Client: The target is an AlpA family phage regulatory protein from Burkholderiaceae.

Target sequence: MAANTTSAQSIAQAPTTPPQALPLDGYSRWQNLKTFVPLSRESIRLREIAGRFPRRVQLGSQRCIAWPNREIHRWLSDPANYRAEV

Starting nanobody, numbered sequentially: QWQLVESGGGLVQAGGSLRLSCTASGFTFEILYLGWYRQTAGNEREWVALIFNSGQIEYADSVKGRFTISRDNAKNTVYLQMNSLKPEDTAVYYCTAAPRLGRTVLLIYWGQGTPVTVSS

Here is the predicted structure of the unmutated complex.
């Protein structure tokens, strides 16, 4: 499999692996999220308040803020119609 | 083997226009969005304009009203019409595709990049 930046393999089984991935499970912090979500941080905050973007969650006791990847995948699939679950 | 092929860059005077195109080929997975990022010297790549598979379009604030993204699904091609160009639009423009592999992992892929220079 070619590892250069201009190519990806056919996706019959294992694809060319780029350096940036968003798995379905788990959580993403802002530094990873900003790569995949084409919104400014301000826009994300406003949409989140309006229920139009996945809710951030606090992980652990250190006030680590992250977004659930499963919800980010839902938003990316249809941004205009996304609604956060209560 | 899949690939992204960009064209349309070049040198243009401020106030001018350019049209970028990008053809995606070889993808057998769902692509959630196609579009354009750009990178100025010394900075990280930043998104510019993206069109989602659902049809939604997002523009960076700095290009709204000046840039228009469009898609020809029959050709698997996305276009970026750049009008009213400014020197700050000078960058390498990368075609970007976000395929979802096995419906469980989203990836971001980049083309080779096409330079755009806007002279004052």
């Amino acid at each position: 499999m070619a590892a250069n930046t201009t190519s990806a393999q056919s996706i019959a089984q294992a694809p060319t692996t780029p350096p940036q991935a968003l798995p379905l499970d788990g959580y993403s912090r802002w530094q990873n999220l900003k790569t995949f979500v084409p919104l400014s941080r301000e826009s994300i905050r406003l949409r989140e308040i309006a229920g139009r973007f996945p809710r951030r969650v606090q992980l652990g006791s250190q006030r680590c803020i992250a977004w659930p990847n499963r919800e980010i995948h839902r938003w990316l699939s249809d941004p205009a119609n996304y609604r956060a679950e209560v | 083997q899949w690939q992204l092929v960009e064209s349309g860059g070049g040198l243009v005077q401020a106030g001018g226009s350019l049209r970028l195109s990008c053809t995606a080929s070889g993808f057998t997975f769902e692509i959630l969005y196609l579009g354009w990022y750009r990178q100025t010297a010394g900075n990280e790549r930043e998104w510019v304009a993206l069109i989602f598979n659902s049809g939604q379009i997002e523009y960076a604030d700095s290009v709204k009203g000046r840039f228009t993204i469009s898609r020809d699904n029959a050709k698997n091609t996305v276009y970026l019409q750049m009008n009213s160009l400014k020197p700050e639009d000078t960058a390498v423009y990368y075609c970007t595709a976000a395929p979802r592999l096995g419906r469980t992992v989203l990836l971001i892929y980049w083309g080779q990049g096409t330079p755009v220079t806007v002279s004052s």

Consultant: Every structure and binding effect here is a computed prediction, not a laboratory measurement.

Client: In the binder, F29 has no steady contact and L107 rests on target A21. Does F29I/L107I do anything to binding?

Consultant: Yes, it is predicted to weaken it. I107 adds target P19, but the binder shifts and its L106 leaves target F36. Either replacement could be responsible.

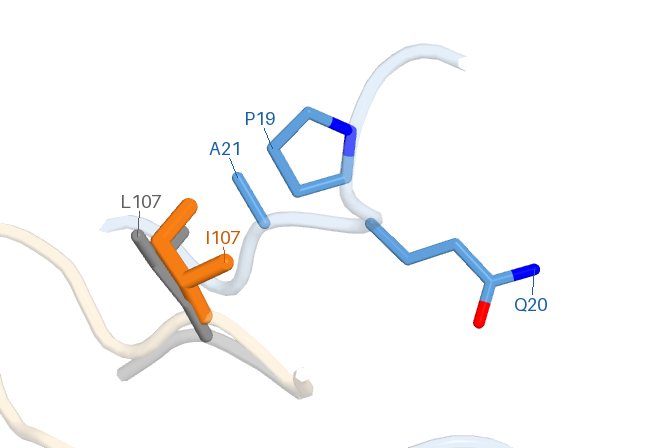
L107I near target P19, Q20 and A21, with the old side chain gray, the new orange and target residues blue. In every panel, a dashed line is a polar contact in that particular model; the text goes by what most predictions agree on, which may be fewer bonds.

Client: Binder R100 hydrogen-bonds to target S77. Would R100N strengthen the grip?

Consultant: No, the predicted grip weakens. The mutant has no reliable pose, so I can only suggest that asparagine is too short to keep that bond.

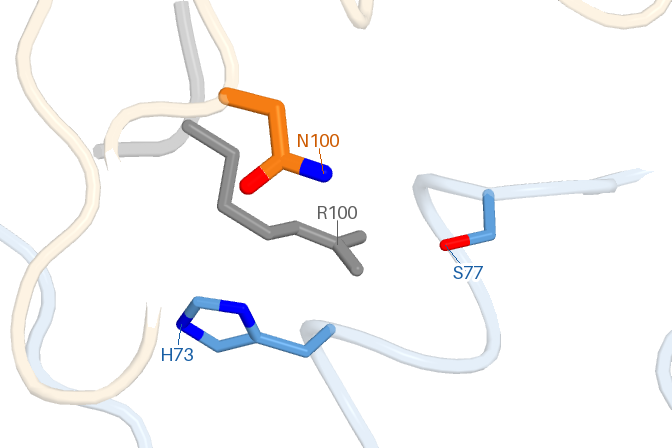
R100N overlaid on the parent's pose, beside target H73 and S77.

Client: Binder E58 forms a salt bridge with target R47, and I108 lies against target T35 and F36. Could E58F/I108L weaken the interaction?

Consultant: Unlikely; it should strengthen it greatly, and this mutant becomes the parent. F58 meets target P38, L39, W75 and P79, a nonpolar patch that probably suits a ring. L108 keeps the old contacts and adds a backbone hydrogen bond with target Q20, so both may contribute.

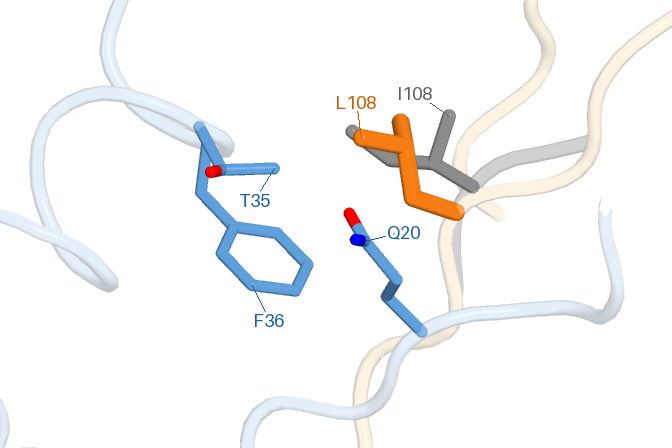
I108L with target Q20, T35 and F36.

Client: Binder Q56 touches target A80 and hydrogen-bonds to its backbone. Does Q56E affect binding at all?

Consultant: Not really, it's predicted to be neutral, so Q56 stays. The similarly shaped glutamate keeps both contacts and also touches target P79.

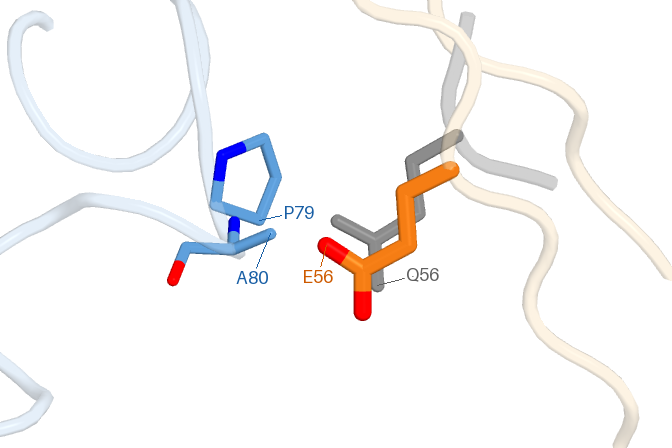
Q56E with target P79 and A80.

Client: Binder R100 bonds to target S77, V105 touches target P23, and L106 lies on target L22 and F36. Would R100P/V105I/L106F tighten the grip?

Consultant: No, predicted binding weakens. F106 adds target H73 and L76, but proline loses the S77 bond, the pose moves, and binder Y33 loses its bond to target F36. Those losses may outweigh the added packing.

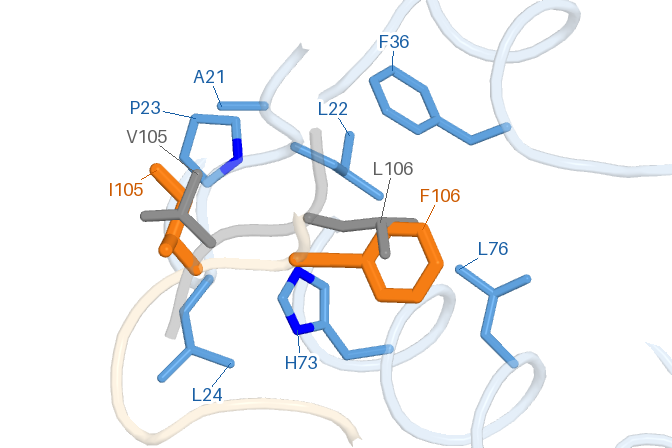
L106F and V105I with target A21 to L24, F36, H73 and L76.

Client: Binder A98, in CDR3, makes no lasting contact. Could A98L weaken the interaction?

Consultant: Unlikely; it should strengthen it, and it is carried forward. Leucine reaches target F36 and L76, probably filling a hydrophobic gap that alanine leaves open.

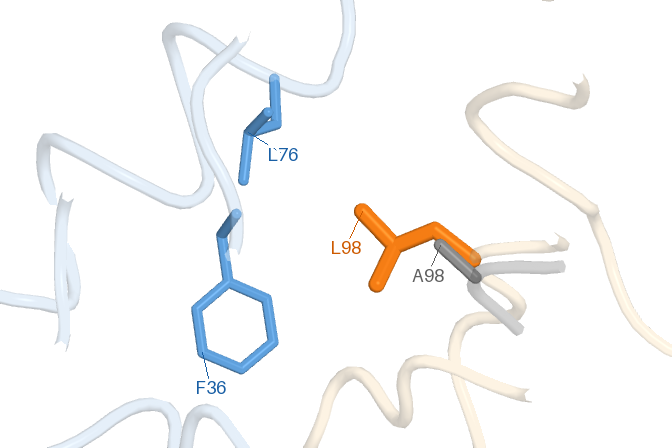
A98L with target F36 and L76.

Client: Binder F58 covers the nonpolar patch, and T104 pairs backbones with target L24. Does F58E/T104D change binding?

Consultant: Yes, it is predicted to weaken it. D104 keeps the pairing, while E58 regains the salt bridge to target R47 but gives up P38, W75 and P79. The charge pair seems a poor trade for that packing, though D104 may also matter.

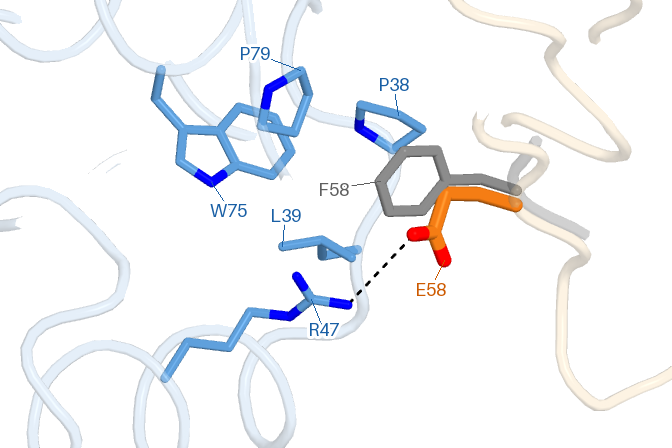
F58E with target P38, L39, R47, W75 and P79.

Client: Binder Q56 bonds to target A80, P99 has no steady partner, and L107 touches target A21. Would Q56I/P99V/L107V strengthen the grip?

Consultant: Yes, predicted binding improves, making this the parent. The contacts don't explain why: I56 rests on target A80 without the bond, V99 has no steady partner either, and V107 only grazes the target.

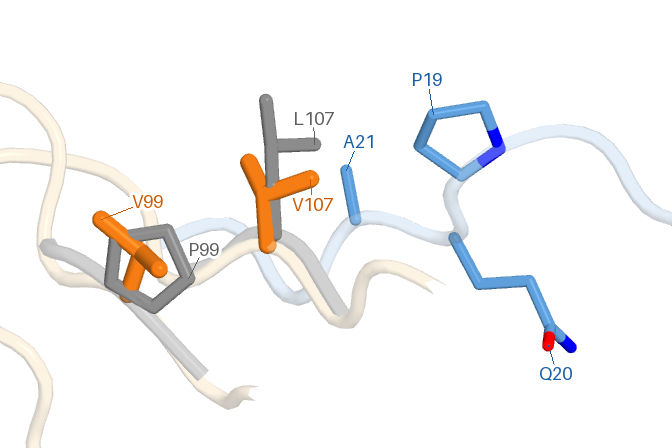
L107V and P99V with target P19, Q20 and A21.

Client: Binder F52 touches target P38, L76 and P79, L106 now touches target L22, H73 and L76, and V107 skims target P19 to A21. Could F52L/L106Q/V107Q weaken the interaction?

Consultant: Yes, it likely does. L52 keeps only target P79, and Q106 hydrogen-bonds to target H73 and S77 but leaves L76. Polar bonds may not repay the lost hydrophobic cover.

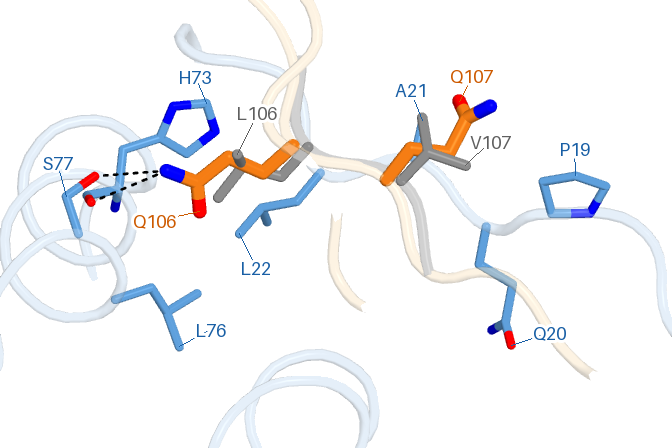
L106Q and V107Q with target P19 to L22, H73, L76 and S77.

Client: Binder I56 rests on target A80, and V107 makes only glancing contact. Does I56E/V107L do anything?

Consultant: Not really, it's neutral in the prediction. E56 bonds to the backbone of target A80 and L107 touches target A21, with no evident net benefit.

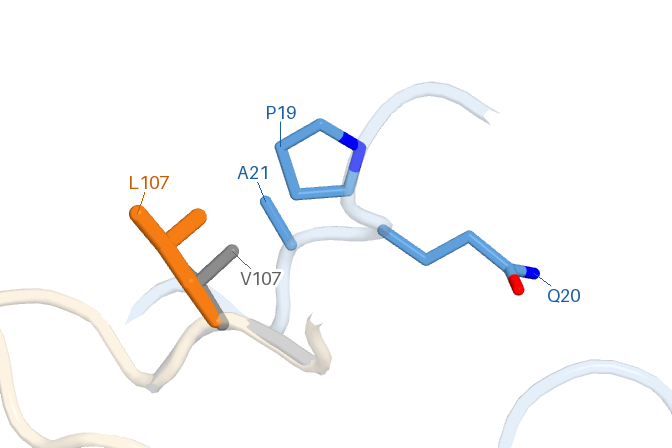
V107L with target P19, Q20 and A21.

Client: Binder F52 and L106 both meet target L76, and Y109 lies on target P19. Would F52P/L106Q/Y109F improve the grip?

Consultant: No, predicted binding falls sharply. F109 keeps target P19, but P52 loses steady contact, Q106 leaves target L76, and the binder shifts. Proline may also distort CDR2.

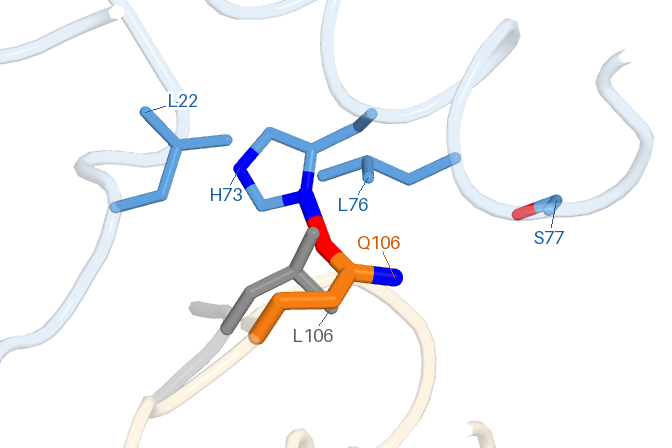
L106Q with target L22, H73, L76 and S77.

Client: Binder L101 has no stable contact, R103 brushes target L24, and V107 brushes target P19 to A21. Could L101K/R103T/V107L weaken the interaction?

Consultant: Unlikely; it should stay similar. L107 touches target A21, while K101 and T103 remain peripheral, probably explaining the tolerance.

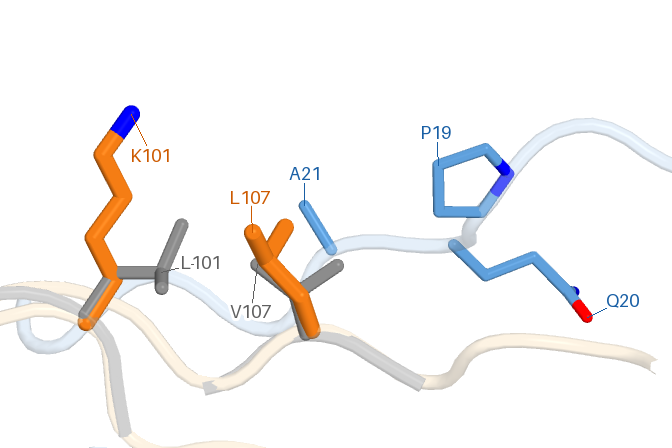
V107L and L101K with target P19, Q20 and A21.

Client: Binder F58 sits on the patch around target W75, and L106 against target L22, H73 and L76. Does F58E/L106I alter binding?

Consultant: Yes, it is predicted to weaken it greatly. E58 again trades packing for target R47, and I106 keeps the backbone bond with target L22 but no longer packs against it. Thinning two hydrophobic contacts together may explain the large drop.

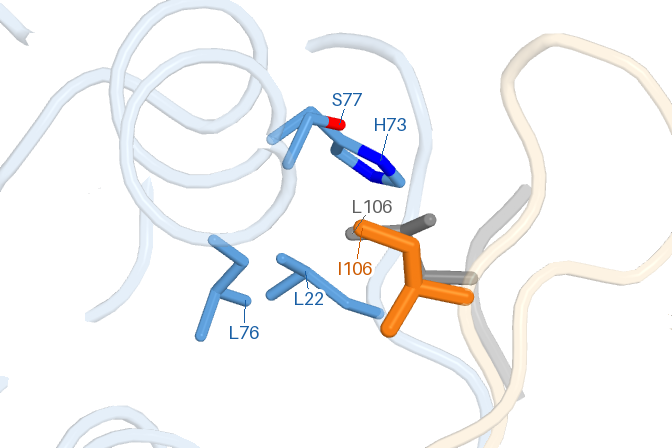
L106I with target L22, H73, L76 and S77.

Client: Binder Y33 bonds to the backbone of target F36 and touches L76, L50 rests on target P38, and R100 bonds to target S77. Would Y33V/L50D/R100K strengthen the grip?

Consultant: No, the predicted grip is far weaker. V33 loses both contacts, K100 merely grazes target S77, and D50 sets a charge against nonpolar target P38. Each is a plausible cost.

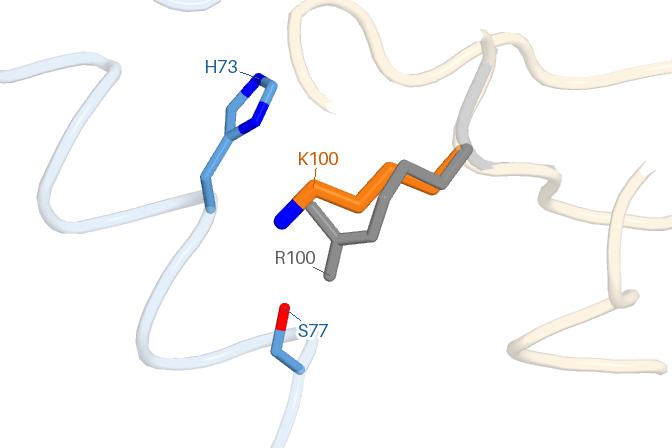
R100K with target H73 and S77.

Client: Binder V107 only skims target P19, Q20 and A21. Could V107M weaken the interaction?

Consultant: Unlikely; it should stay similar. Methionine settles against all three, suggesting that extra packing here is worth little.

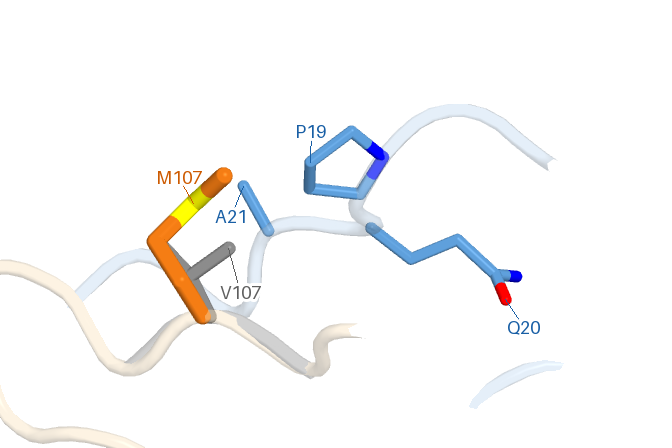
V107M with target P19, Q20 and A21.

Client: Binder T104 and L108 pair backbones with target L24 and Q20, and L108 also touches target T35 and F36. Does T104R/L108Y affect binding?

Consultant: Yes, predicted binding is much weaker. Both pairings survive, and Y108 adds bonds to the backbone of target T35 and F36, but binder Y33, Y109 and W110 lose contacts. Tyrosine may crowd its neighbours, though R104 could share the blame.

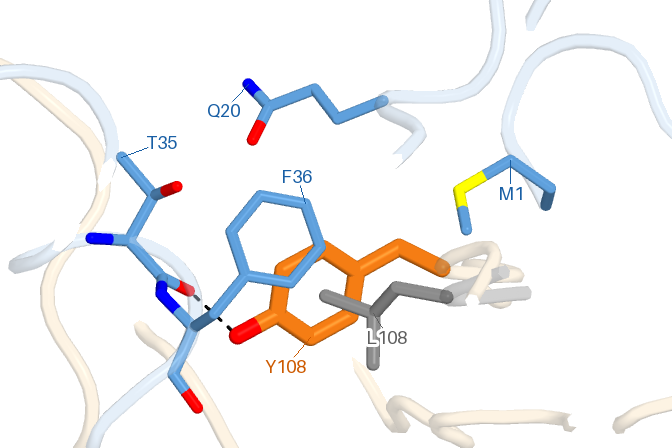
L108Y with target Q20, T35 and F36.

Client: Binder L98 touches target F36 and L76, V105 target A21 and P23, and L106 target L22, H73 and L76. Would L98F/V105Q/L106K tighten the grip?

Consultant: No, it is predicted to loosen it. F98 keeps its partners, Q105 makes only light contact, and K106 bonds to target H73 and S77. Target L76 loses binder positions 32, 33 and 106, a likely cost.

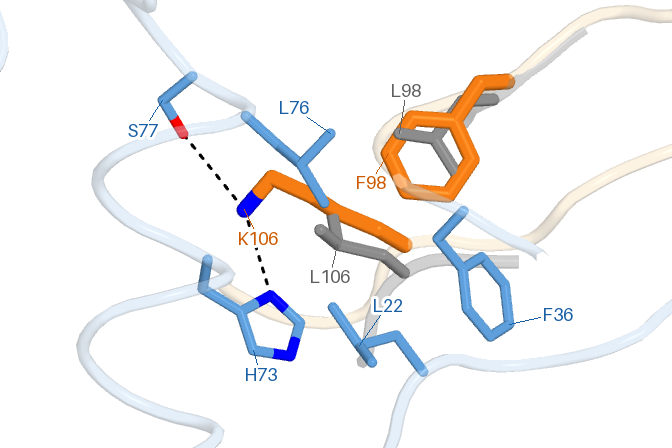
L106K and L98F with target L22, F36, H73, L76 and S77.

Client: Binder L101 lacks a steady partner, while R103 and V107 graze the target. Could L101K/R103S/V107L weaken the interaction?

Consultant: Unlikely; it should hold about level. K101 stays unengaged, S103 brushes target L24 and L107 meets target A21, so little changes at the interface.

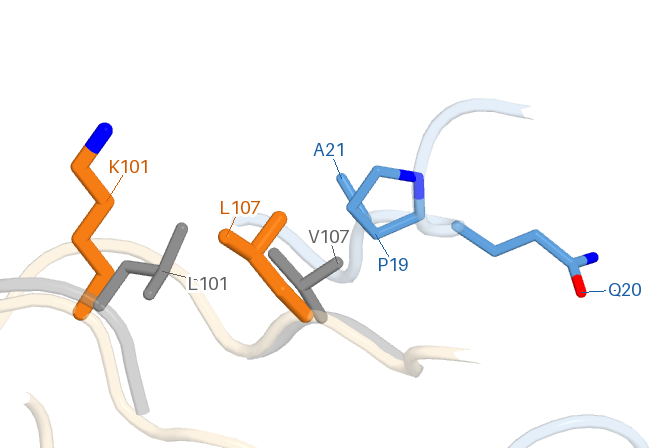
V107L and L101K with target P19, Q20 and A21.

Client: Binder I56 touches target A80, and V107 skims target P19 to A21. Does I56R/V107L do anything to binding?

Consultant: Not really, it's predicted to be neutral. L107 meets target A21, and R56 sits near the like-charged target R47 without an evident net penalty.

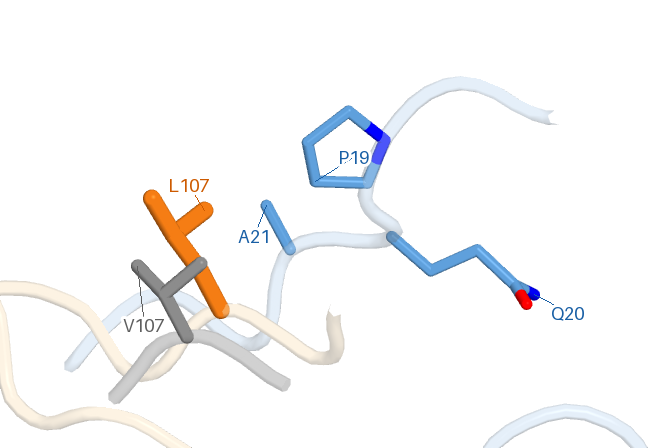
V107L with target P19, Q20 and A21.

Client: Which design comes out best?

Consultant: The parent carrying Q56I/E58F/A98L/P99V/L107V/I108L. It is predicted to bind far better than the start, with a confidently modelled interface.

Its sequence: QWQLVESGGGLVQAGGSLRLSCTASGFTFEILYLGWYRQTAGNEREWVALIFNSGIIFYADSVKGRFTISRDNAKNTVYLQMNSLKPEDTAVYYCTALVRLGRTVLVLYWGQGTPVTVSS

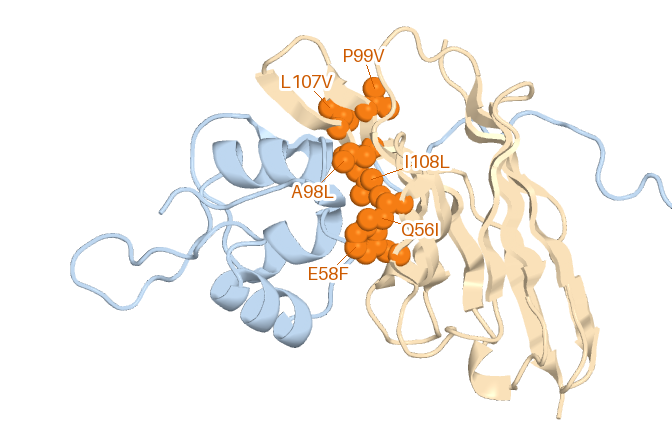
The whole final complex, target pale blue and binder pale orange, with side chains that differ from the start as orange spheres.

Client: What does this target want from a binder?

Consultant: The predictions favor hydrophobic cover of two neighbouring areas. Around target P38, L39, W75 and P79, that means aromatic binder residues W47, F52 and F58, plus L50. Around target F36 and L76, it means leucines at binder 98, 106 and 108, though only L98's benefit is shown in isolation.

They also favor keeping CDR3's backbone paired with target Q20, L22 and L24, binder Y33 bonded to the backbone of target F36, and binder R100 reaching target S77. Binder positions 56, 101, 103 and 107 tolerate variety.

Avoid asparagine at binder 100. On the weaker evidence of combined replacements, also avoid acids at 50 or 58, smaller residues at 33 or 52, tyrosine at 108, and replacing L106. Mutants that gain polar bonds while uncovering the target's nonpolar surface are repeatedly predicted to bind worse.